# Reading an antibody interface on the protease Prp

The target is Prp, a ribosomal processing cysteine protease from Alicyclobacillaceae. The site recognized by our antibody Fv brings together Prp's N-terminus and a stretch of helix, loop and strand near its C-terminus.

Target sequence: MIQLDVYEQAGRIRRFTVRGHAGAGPAGRDIVCAAVSALVLNAINSCEVLLGCPLAVDDDGETLVCEVPAGTRDPEGVQLLLESMVFGVKQTADAHPRHVAVRTRSV

Starting Fv: VH: QVQLQQWGAGLLKPSETLSLTCAVYGGSFSGYRWSWIRQPPGKGLEWIGDINNKGITNYNPSLKSRVTMSVDTSKNQFSLKVSSVTAADTAVYFCARDDRQRLSLDVWGKGTTVTVSS VL: QSVLTQPPSASGTPGQRVSISCSGSSSNIGRNNVWWYQQLPGTAPKLLIFDNDERPSGVPDRFSGSKSGTSASLAISGLRSEDEADYYCAADDDKLVAQVFGTGTKVTVL

The two are predicted to dock like this:
Amino acid sequence: MIQLDVYEQAGRIRRFTVRGHAGAGPAGRDIVCAAVSALVLNAINSCEVLLGCPLAVDDDGETLVCEVPAGTRDPEGVQLLLESMVFGVKQTADAHPRHVAVRTRSV
Amino acid sequence: QVQLQQWGAGLLKPSETLSLTCAVYGGSFSGYRWSWIRQPPGKGLEWIGDINNKGITNYNPSLKSRVTMSVDTSKNQFSLKVSSVTAADTAVYFCARDDRQRLSLDVWGKGTTVTVSS
Amino acid sequence: QSVLTQPPSASGTPGQRVSISCSGSSSNIGRNNVWWYQQLPGTAPKLLIFDNDERPSGVPDRFSGSKSGTSASLAISGLRSEDEADYYCAADDDKLVAQVFGTGTKVTVL
Repeated sequence: MIQLDVYEQAGRIRRFTVRGHAGAGPAGRDIVCAAVSALVLNAINSCEVLLGCPLAVDDDGETLVCEVPAGTRDPEGVQLLLESMVFGVKQTADAHPRHVAVRTRSV
Repeated sequence: QVQLQQWGAGLLKPSETLSLTCAVYGGSFSGYRWSWIRQPPGKGLEWIGDINNKGITNYNPSLKSRVTMSVDTSKNQFSLKVSSVTAADTAVYFCARDDRQRLSLDVWGKGTTVTVSS
Repeated sequence: QSVLTQPPSASGTPGQRVSISCSGSSSNIGRNNVWWYQQLPGTAPKLLIFDNDERPSGVPDRFSGSKSGTSASLAISGLRSEDEADYYCAADDDKLVAQVFGTGTKVTVL
């Protein structure tokens, strides 16, 4: 199962983690894993390329950790892109509830 | 406090369709998945499947060909049908709330005993 | 065919510690979190442990869970007569795309 954990403070996303495998197909052909990966990478890359706001990313191959740095120059744009990512992953979880889970935590 | 109430026919003949309904009181119907679990006499638990408020289902592969679930959001109800029943479908049937934040069944109905005559 | 295997029974005297094993595979416990249910006689199951080792509000801290590799364990310390029940582990199985339950363990307080 892929697990997206979203860490919010005052309703704003400050950090998220992505871990696991969806198991919807063989490794490299898992369409659910590919869908979640595309949503996550698009959000991260769009923050950097479209907004000029690189996120702090640590990926050890099993767990991706992503944080919004202090002093981000376009915090509203970053929040919109991350909220869009979470929305897309939630829709994927609705369709594939045993492959994808989304959890939200207050910090 | 969230409570689940369940009902349906308790005695069936082979080849009939089992039909059970569960109503949700004191809580939100949206934001959760709603599950059916069964327990044959003297045996363990078997997950049958779940459904959300949009009607999106996920069924146990061992039962998928015979199982249909539905929701009625205007009544905060979800239902189970199992077609072509046999004596192997004799069990206590539970409805439960699947809390997607804990990934667990955190509220359970009291169960409905279903007996399929031989 | 049960996917998660538990011992059929366990027993202890009041105040003792009892442990229940749950053996799974890489498609379930190896990749996914484990939860535990308590079923008192004649009642519906109740959530006891989630996320391998977390307790819901109202569950005493003498109940603890752990997970290692493809196996999980539930421990009951300070055993009481009210702990006499059936206990089931559970996990999602990625291959079956289903929730799977353990075979169940009857705990007897002597």

Antibody residues carry H: for the heavy chain or L: for the light chain, and target residues have no prefix. Numbering runs sequentially along each chain. Every structure, and every verdict on whether binding rises, falls or holds, is computed rather than measured.

In the starting model, H:D50, H:D98 and L:D92 form salt bridges with R98 in the target loop. CDR-H3 lies against the strand from A101 to T104, while the light chain reaches M1.

## Beside R103 and P97

H:R102, in CDR-H3, makes no steady contact with the target, so can H:R102I matter? The variant is a better predicted binder and becomes the running best. The isoleucine only grazes R103, so direct contact explains little. An uncharged, hydrophobic side chain may simply suit this edge of the interface.

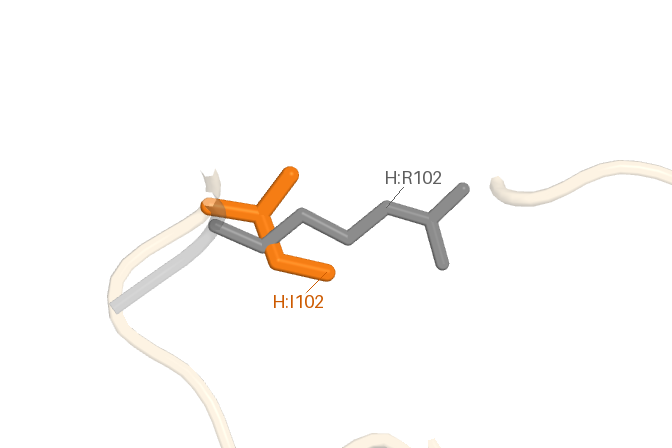
H:R102I, with the old side chain gray and the new one orange; target residues are blue in close-ups, though none is near enough to appear here. Here and below, any dashes link polar atoms that lie close in one sampled model; a bond that most other predictions lack is treated as absent in the text.

H:R33 in CDR-H1 rests against P97, while L:K95 in CDR-L3 has no steady partner. What follows from H:R33L/L:K95S? The pair is computed to be favorable and is carried forward. Leucine keeps the P97 contact, and serine brushes P26. Nearby, H:N52 gains a hydrogen bond to the D94 backbone, H:I56 shifts from D94 to P97, and H:N58 settles against R98. Shedding positive charge near an arginine-rich site may help, but neither substitution can be credited alone.

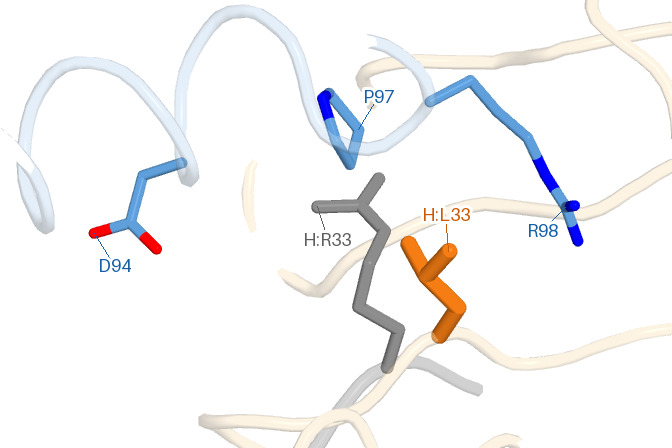
H:R33L, shown with target residues D94, P97 and R98.

## CDR-H3 along the loop and strand

H:R100 hydrogen-bonds to the P97 backbone but sits near the like charge of R98. Is the neutral glutamine of H:R100Q a good trade? It is computed to be unfavorable. Glutamine only skims P97, A101, V102 and R103, and the hydrogen bond is gone. That bond apparently outweighs any repulsion.

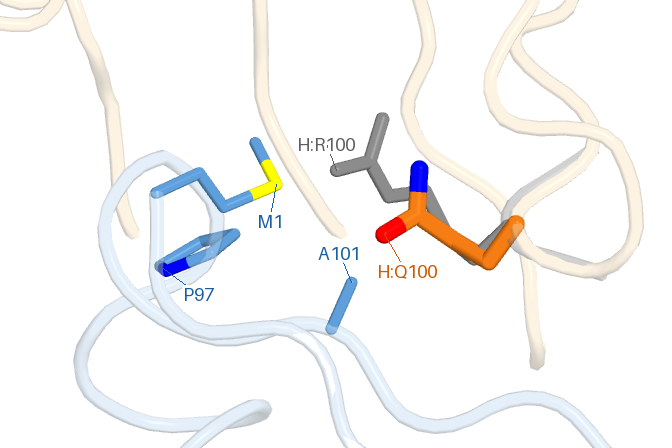
H:R100Q, shown with target residues M1, P97 and A101.

H:L103 nestles among M1, Q3, A101 and R103. What happens when H:L103D offers that arginine an opposite charge? The variant is a far poorer predicted binder. Aspartate does form a salt bridge with R103, but the leucine's packing disappears, as does the bond from H:R100 to P97. Charge pairing seems unable to replace a nonpolar fit here.

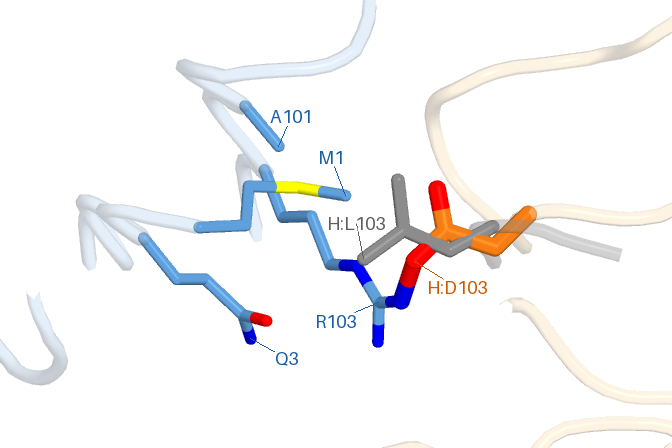
H:L103D among target residues M1, Q3, A101 and R103.

## CDR-L1 and the edge of CDR-H3

In the running best, L:N32 of CDR-L1 lightly touches M1, Q3 and R19. Does L:N32T change anything? Predicted binding is about the same, and the asparagine stays. Threonine has no steady target contact, which suggests that those glancing touches contribute little.

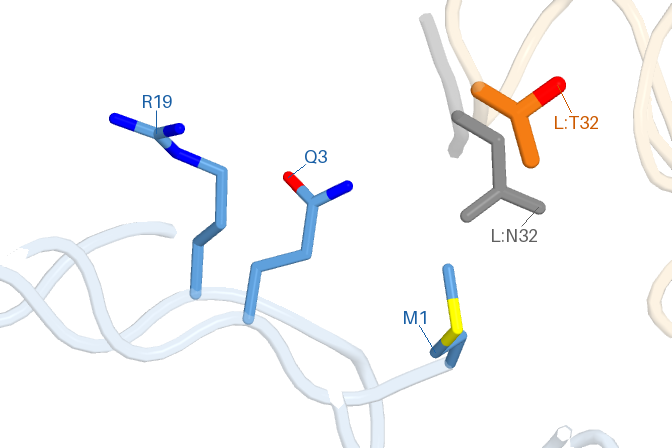
L:N32T beside target residues M1, Q3 and R19.

H:I102 grazes the positively charged R103. How does an acid fare there, in H:I102E? The substitution is computed to be unfavorable. Glutamate merely brushes R105 and forms no salt bridge. Since isoleucine outranks both arginine and glutamate, the position seems to prefer a nonpolar side chain to either charge.

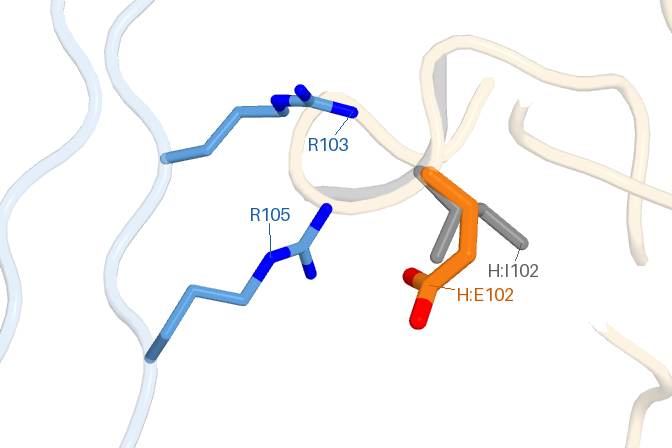
H:I102E, shown with target residues R103 and R105.

L:R31 hydrogen-bonds through its backbone to R19 and lies near the like charge of R29, while L:N32 skims M1, Q3 and R19. What should we expect of L:R31K/L:N32H? This is a poorer predicted binder. Lysine keeps the backbone bond without the close approach to R29, and histidine leans on M1, while a contact between H:W47 and R98 is lost. These changes do not clearly explain the decline, and the substitutions cannot be judged separately.

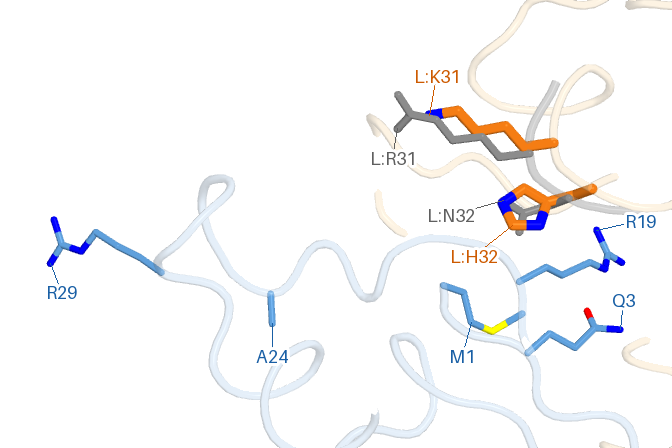
L:R31K/L:N32H with target residues M1, Q3, R19, A24 and R29.

## Around P97, R98 and A101

L:Q99, in CDR-L3, just reaches R98. What does the smaller, nonpolar side chain of L:Q99V do? It is computed to be favorable, and this variant becomes the running best. Valine also touches R98 only lightly, and H:W47 loses its packing there, so the contacts do not account for the gain. Valine may help shape the antibody's own loop.

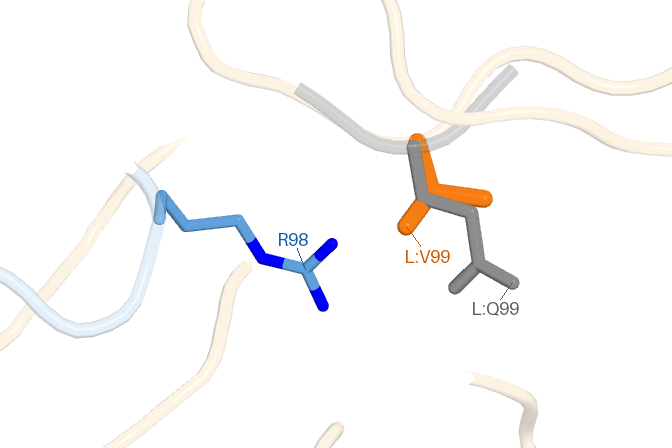
L:Q99V next to target residue R98.

With that valine in place, H:L103 lies against Q3, A101 and R103. How does H:L103D fare in this background? It is again computed to be strongly unfavorable. This time aspartate finds no steady partner, and H:R100 again loses its bond to P97. The repeated pattern suggests that leucine both fills this patch and steadies the rest of CDR-H3.

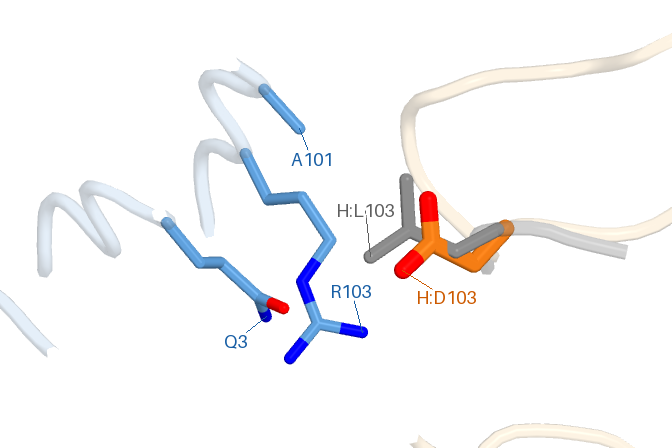
H:L103D with target residues Q3, A101 and R103.

H:L33 rests on P97. What if H:L33G removes the side chain altogether? The change is computed to be about neutral, and leucine is retained. Glycine loses the contact, while H:W47 meets R98 and H:I56 meets A95, perhaps in compensation. The earlier gain from H:R33L/L:K95S therefore probably does not depend on leucine's packing.

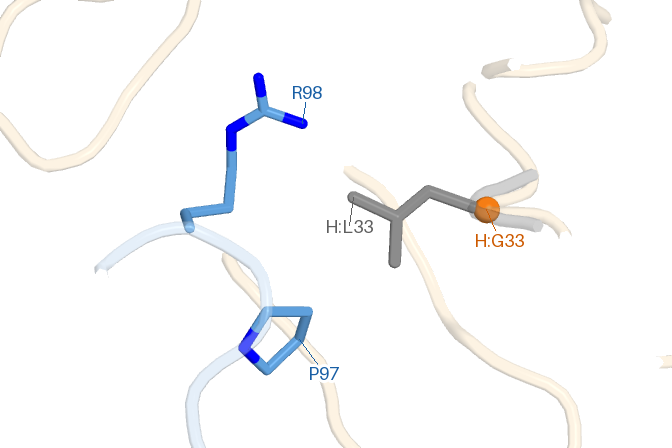
H:L33G beside target residues P97 and R98.

## CDR-L3 near R29

L:S95 has no steady target contact in the running best. Does the longer reach of L:S95Q make a difference? Predicted binding is essentially unchanged, so serine stays. Glutamine finds no partner either, although H:L103 picks up contact with M1. The position probably faces mostly solvent.

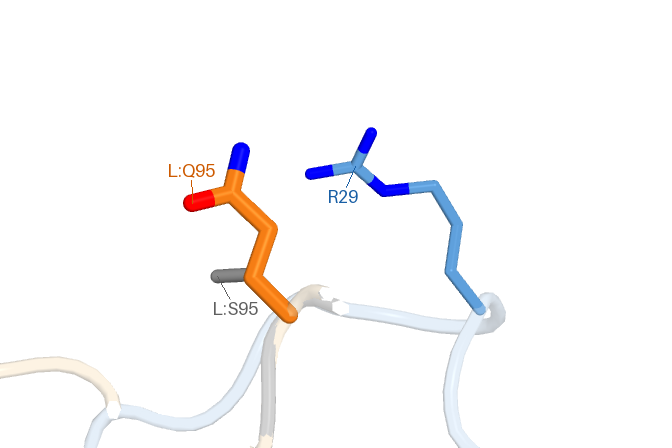
L:S95Q, shown with target residue R29.

## From D94 to R105

H:K54 in CDR-H2 forms a salt bridge with D94 on the target helix. H:Q101 in CDR-H3 hydrogen-bonds to the backbone of V102 and T104 and lies against R103. What comes of H:K54N/H:Q101W? The result is a poorer predicted binder. Asparagine loses the salt bridge. Tryptophan keeps the R103 and T104 contacts but not the V102 bond, and H:L103 loses its hold on Q3 and R103. The missing charge pair, the bulky ring or both could be responsible.

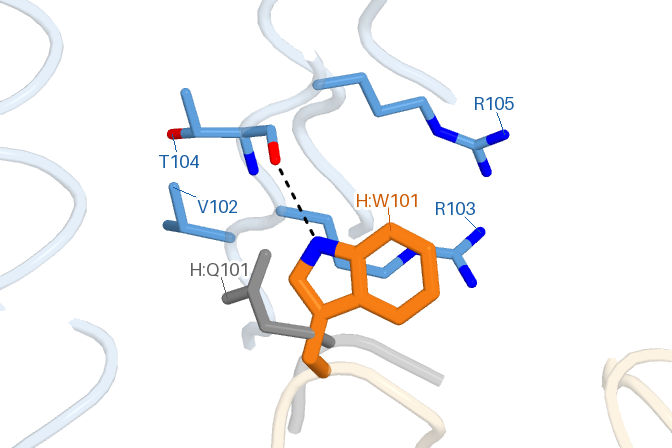
H:Q101W along target residues V102, R103, T104 and R105.

Consider H:R100 again, bonded to the P97 backbone and close to R98. Can tyrosine do that job in H:R100Y? The substitution is computed to be unfavorable. Tyrosine only brushes P97, V102 and R103. H:N58 now bonds to the P97 backbone, H:I56 meets A95 and H:L103 meets M1, yet these gains fall short. As with glutamine, the likely loss is arginine's long reach to the backbone.

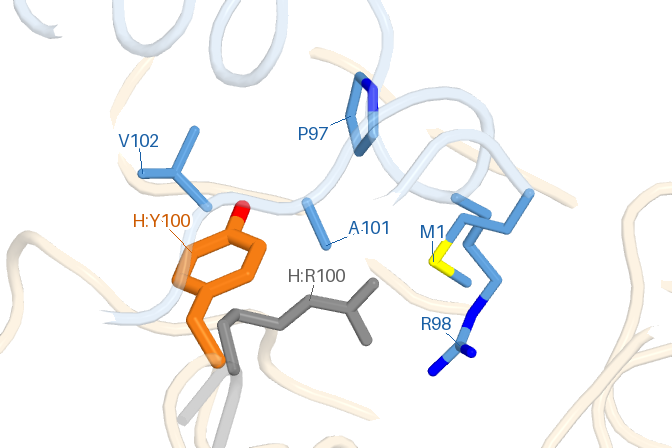
H:R100Y with target residues M1, P97, R98, A101 and V102.

H:D98 pairs with the charge of R98, and H:L103 covers Q3, A101 and R103. Where does H:D98Y/H:L103M rank? It is a poorer predicted binder than the running best. Tyrosine scarcely touches R98, and methionine lies against M1 and A101. H:R100 moves away from R98 and trades its P97 bond for a salt bridge with D94, while L:D92 loses contact with M1. Taking an acid from R98 is a plausible cost, though methionine may share the blame.

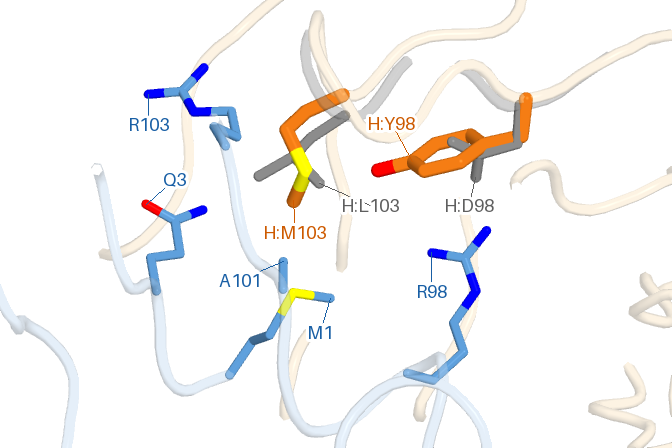
H:D98Y/H:L103M with target residues M1, Q3, R98, A101 and R103.

L:D51, in CDR-L2, forms salt bridges with R103 and R105. How does the interface respond to L:D51G? The change is computed to be unfavorable. Glycine makes no steady contact, and H:L103 no longer presses against R103. The aspartate may both balance these arginines and hold R103 where the leucine can meet it.

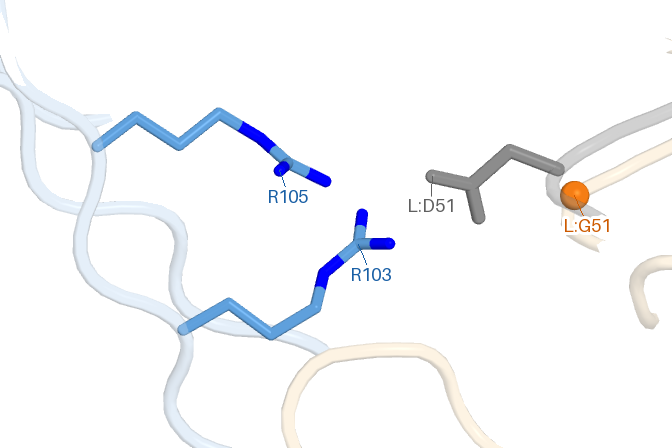
L:D51G beside target residues R103 and R105.

## The light-chain face

L:S95 still lacks a steady partner. Does a negative charge, from L:S95E, count for anything? The variant is computed to bind about as well, and serine is kept. Glutamate makes no lasting contact, though H:W47 regains its packing against R98. Serine, glutamine and glutamate appear interchangeable here.

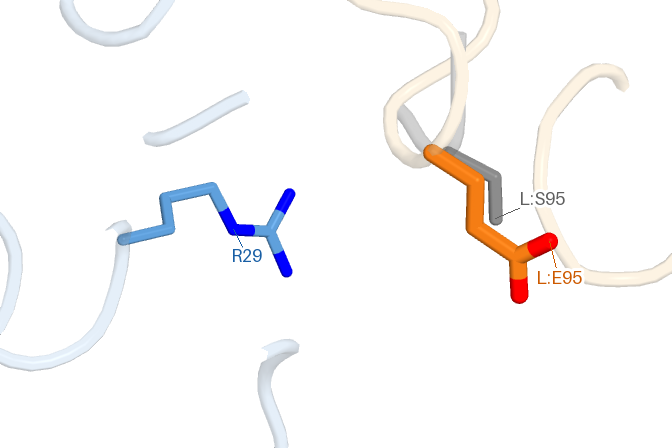
L:S95E, shown with target residue R29.

L:V99 sits at the fringe of R98. What about the longer side chain of L:V99K? This variant is a poorer predicted binder. Lysine brings its positive charge close to R98, making repulsion the likely reason. Valine thus outranks both the polar and the basic alternative.

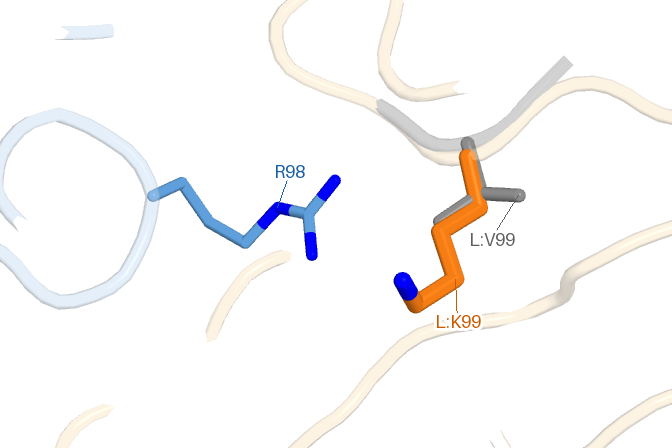
L:V99K next to target residue R98.

L:D51 pairs with R103 and R105, while L:D94 in CDR-L3 hydrogen-bonds to the M1 backbone. What is the effect of L:D51P/L:D94L? It is computed to be strongly unfavorable. Proline has no steady target contact, and leucine rests against M1 without the hydrogen bond. The lost salt bridges probably contribute, as with glycine. The larger drop could reflect proline's constraint on the backbone, the lost M1 bond or both.

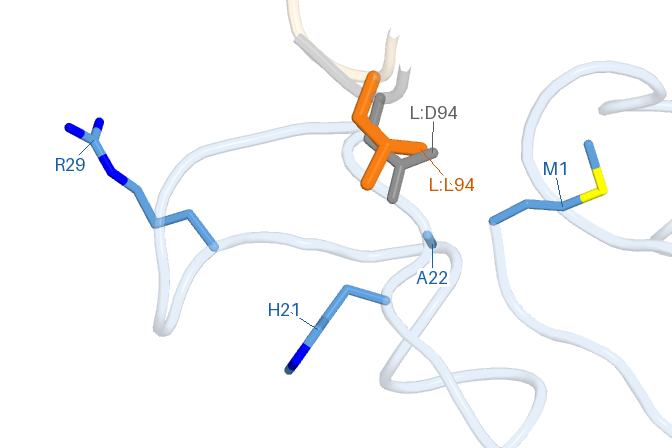
L:D94L with target residues M1, H21, A22 and R29.

## The interface as a whole

The best design in the series carries H:R33L/H:R102I/L:K95S/L:Q99V. It is a far better predicted binder than the start, and its interface is modelled with confidence.

Final Fv: VH: QVQLQQWGAGLLKPSETLSLTCAVYGGSFSGYLWSWIRQPPGKGLEWIGDINNKGITNYNPSLKSRVTMSVDTSKNQFSLKVSSVTAADTAVYFCARDDRQILSLDVWGKGTTVTVSS VL: QSVLTQPPSASGTPGQRVSISCSGSSSNIGRNNVWWYQQLPGTAPKLLIFDNDERPSGVPDRFSGSKSGTSASLAISGLRSEDEADYYCAADDDSLVAVVFGTGTKVTVL

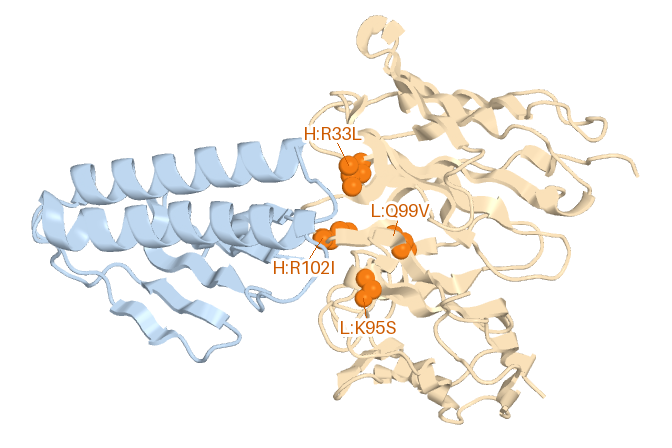
The whole final complex, with the target pale blue, the binder pale orange and side chains that differ from the start as orange spheres.

What, then, does Prp want from a binder? The predictions favor acids facing its arginines: H:D50, H:D98 and L:D92 around R98, and L:D51 against R103 and R105. Of these, only L:D51 is tested alone. They also favor a nonpolar leucine at H:103, over Q3, A101 and R103, and an arginine at H:100 that reaches the P97 backbone. The best model keeps H:Q101 bonded to the strand, H:K54 paired with D94 and L:D94 bonded to M1, although the evidence for each comes from paired substitutions.

At the margins, the predictions favor branched, nonpolar side chains at H:102 and L:99. They tolerate glycine for leucine at H:33, threonine at L:32, and neutral polar or acidic residues at L:95. They argue against a charge at H:102, a lysine at L:99 beside R98 and the removal of the acid at L:51. The largest predicted penalties come from putting aspartate in place of H:L103 and from replacing L:D51 and L:D94 together with proline and leucine.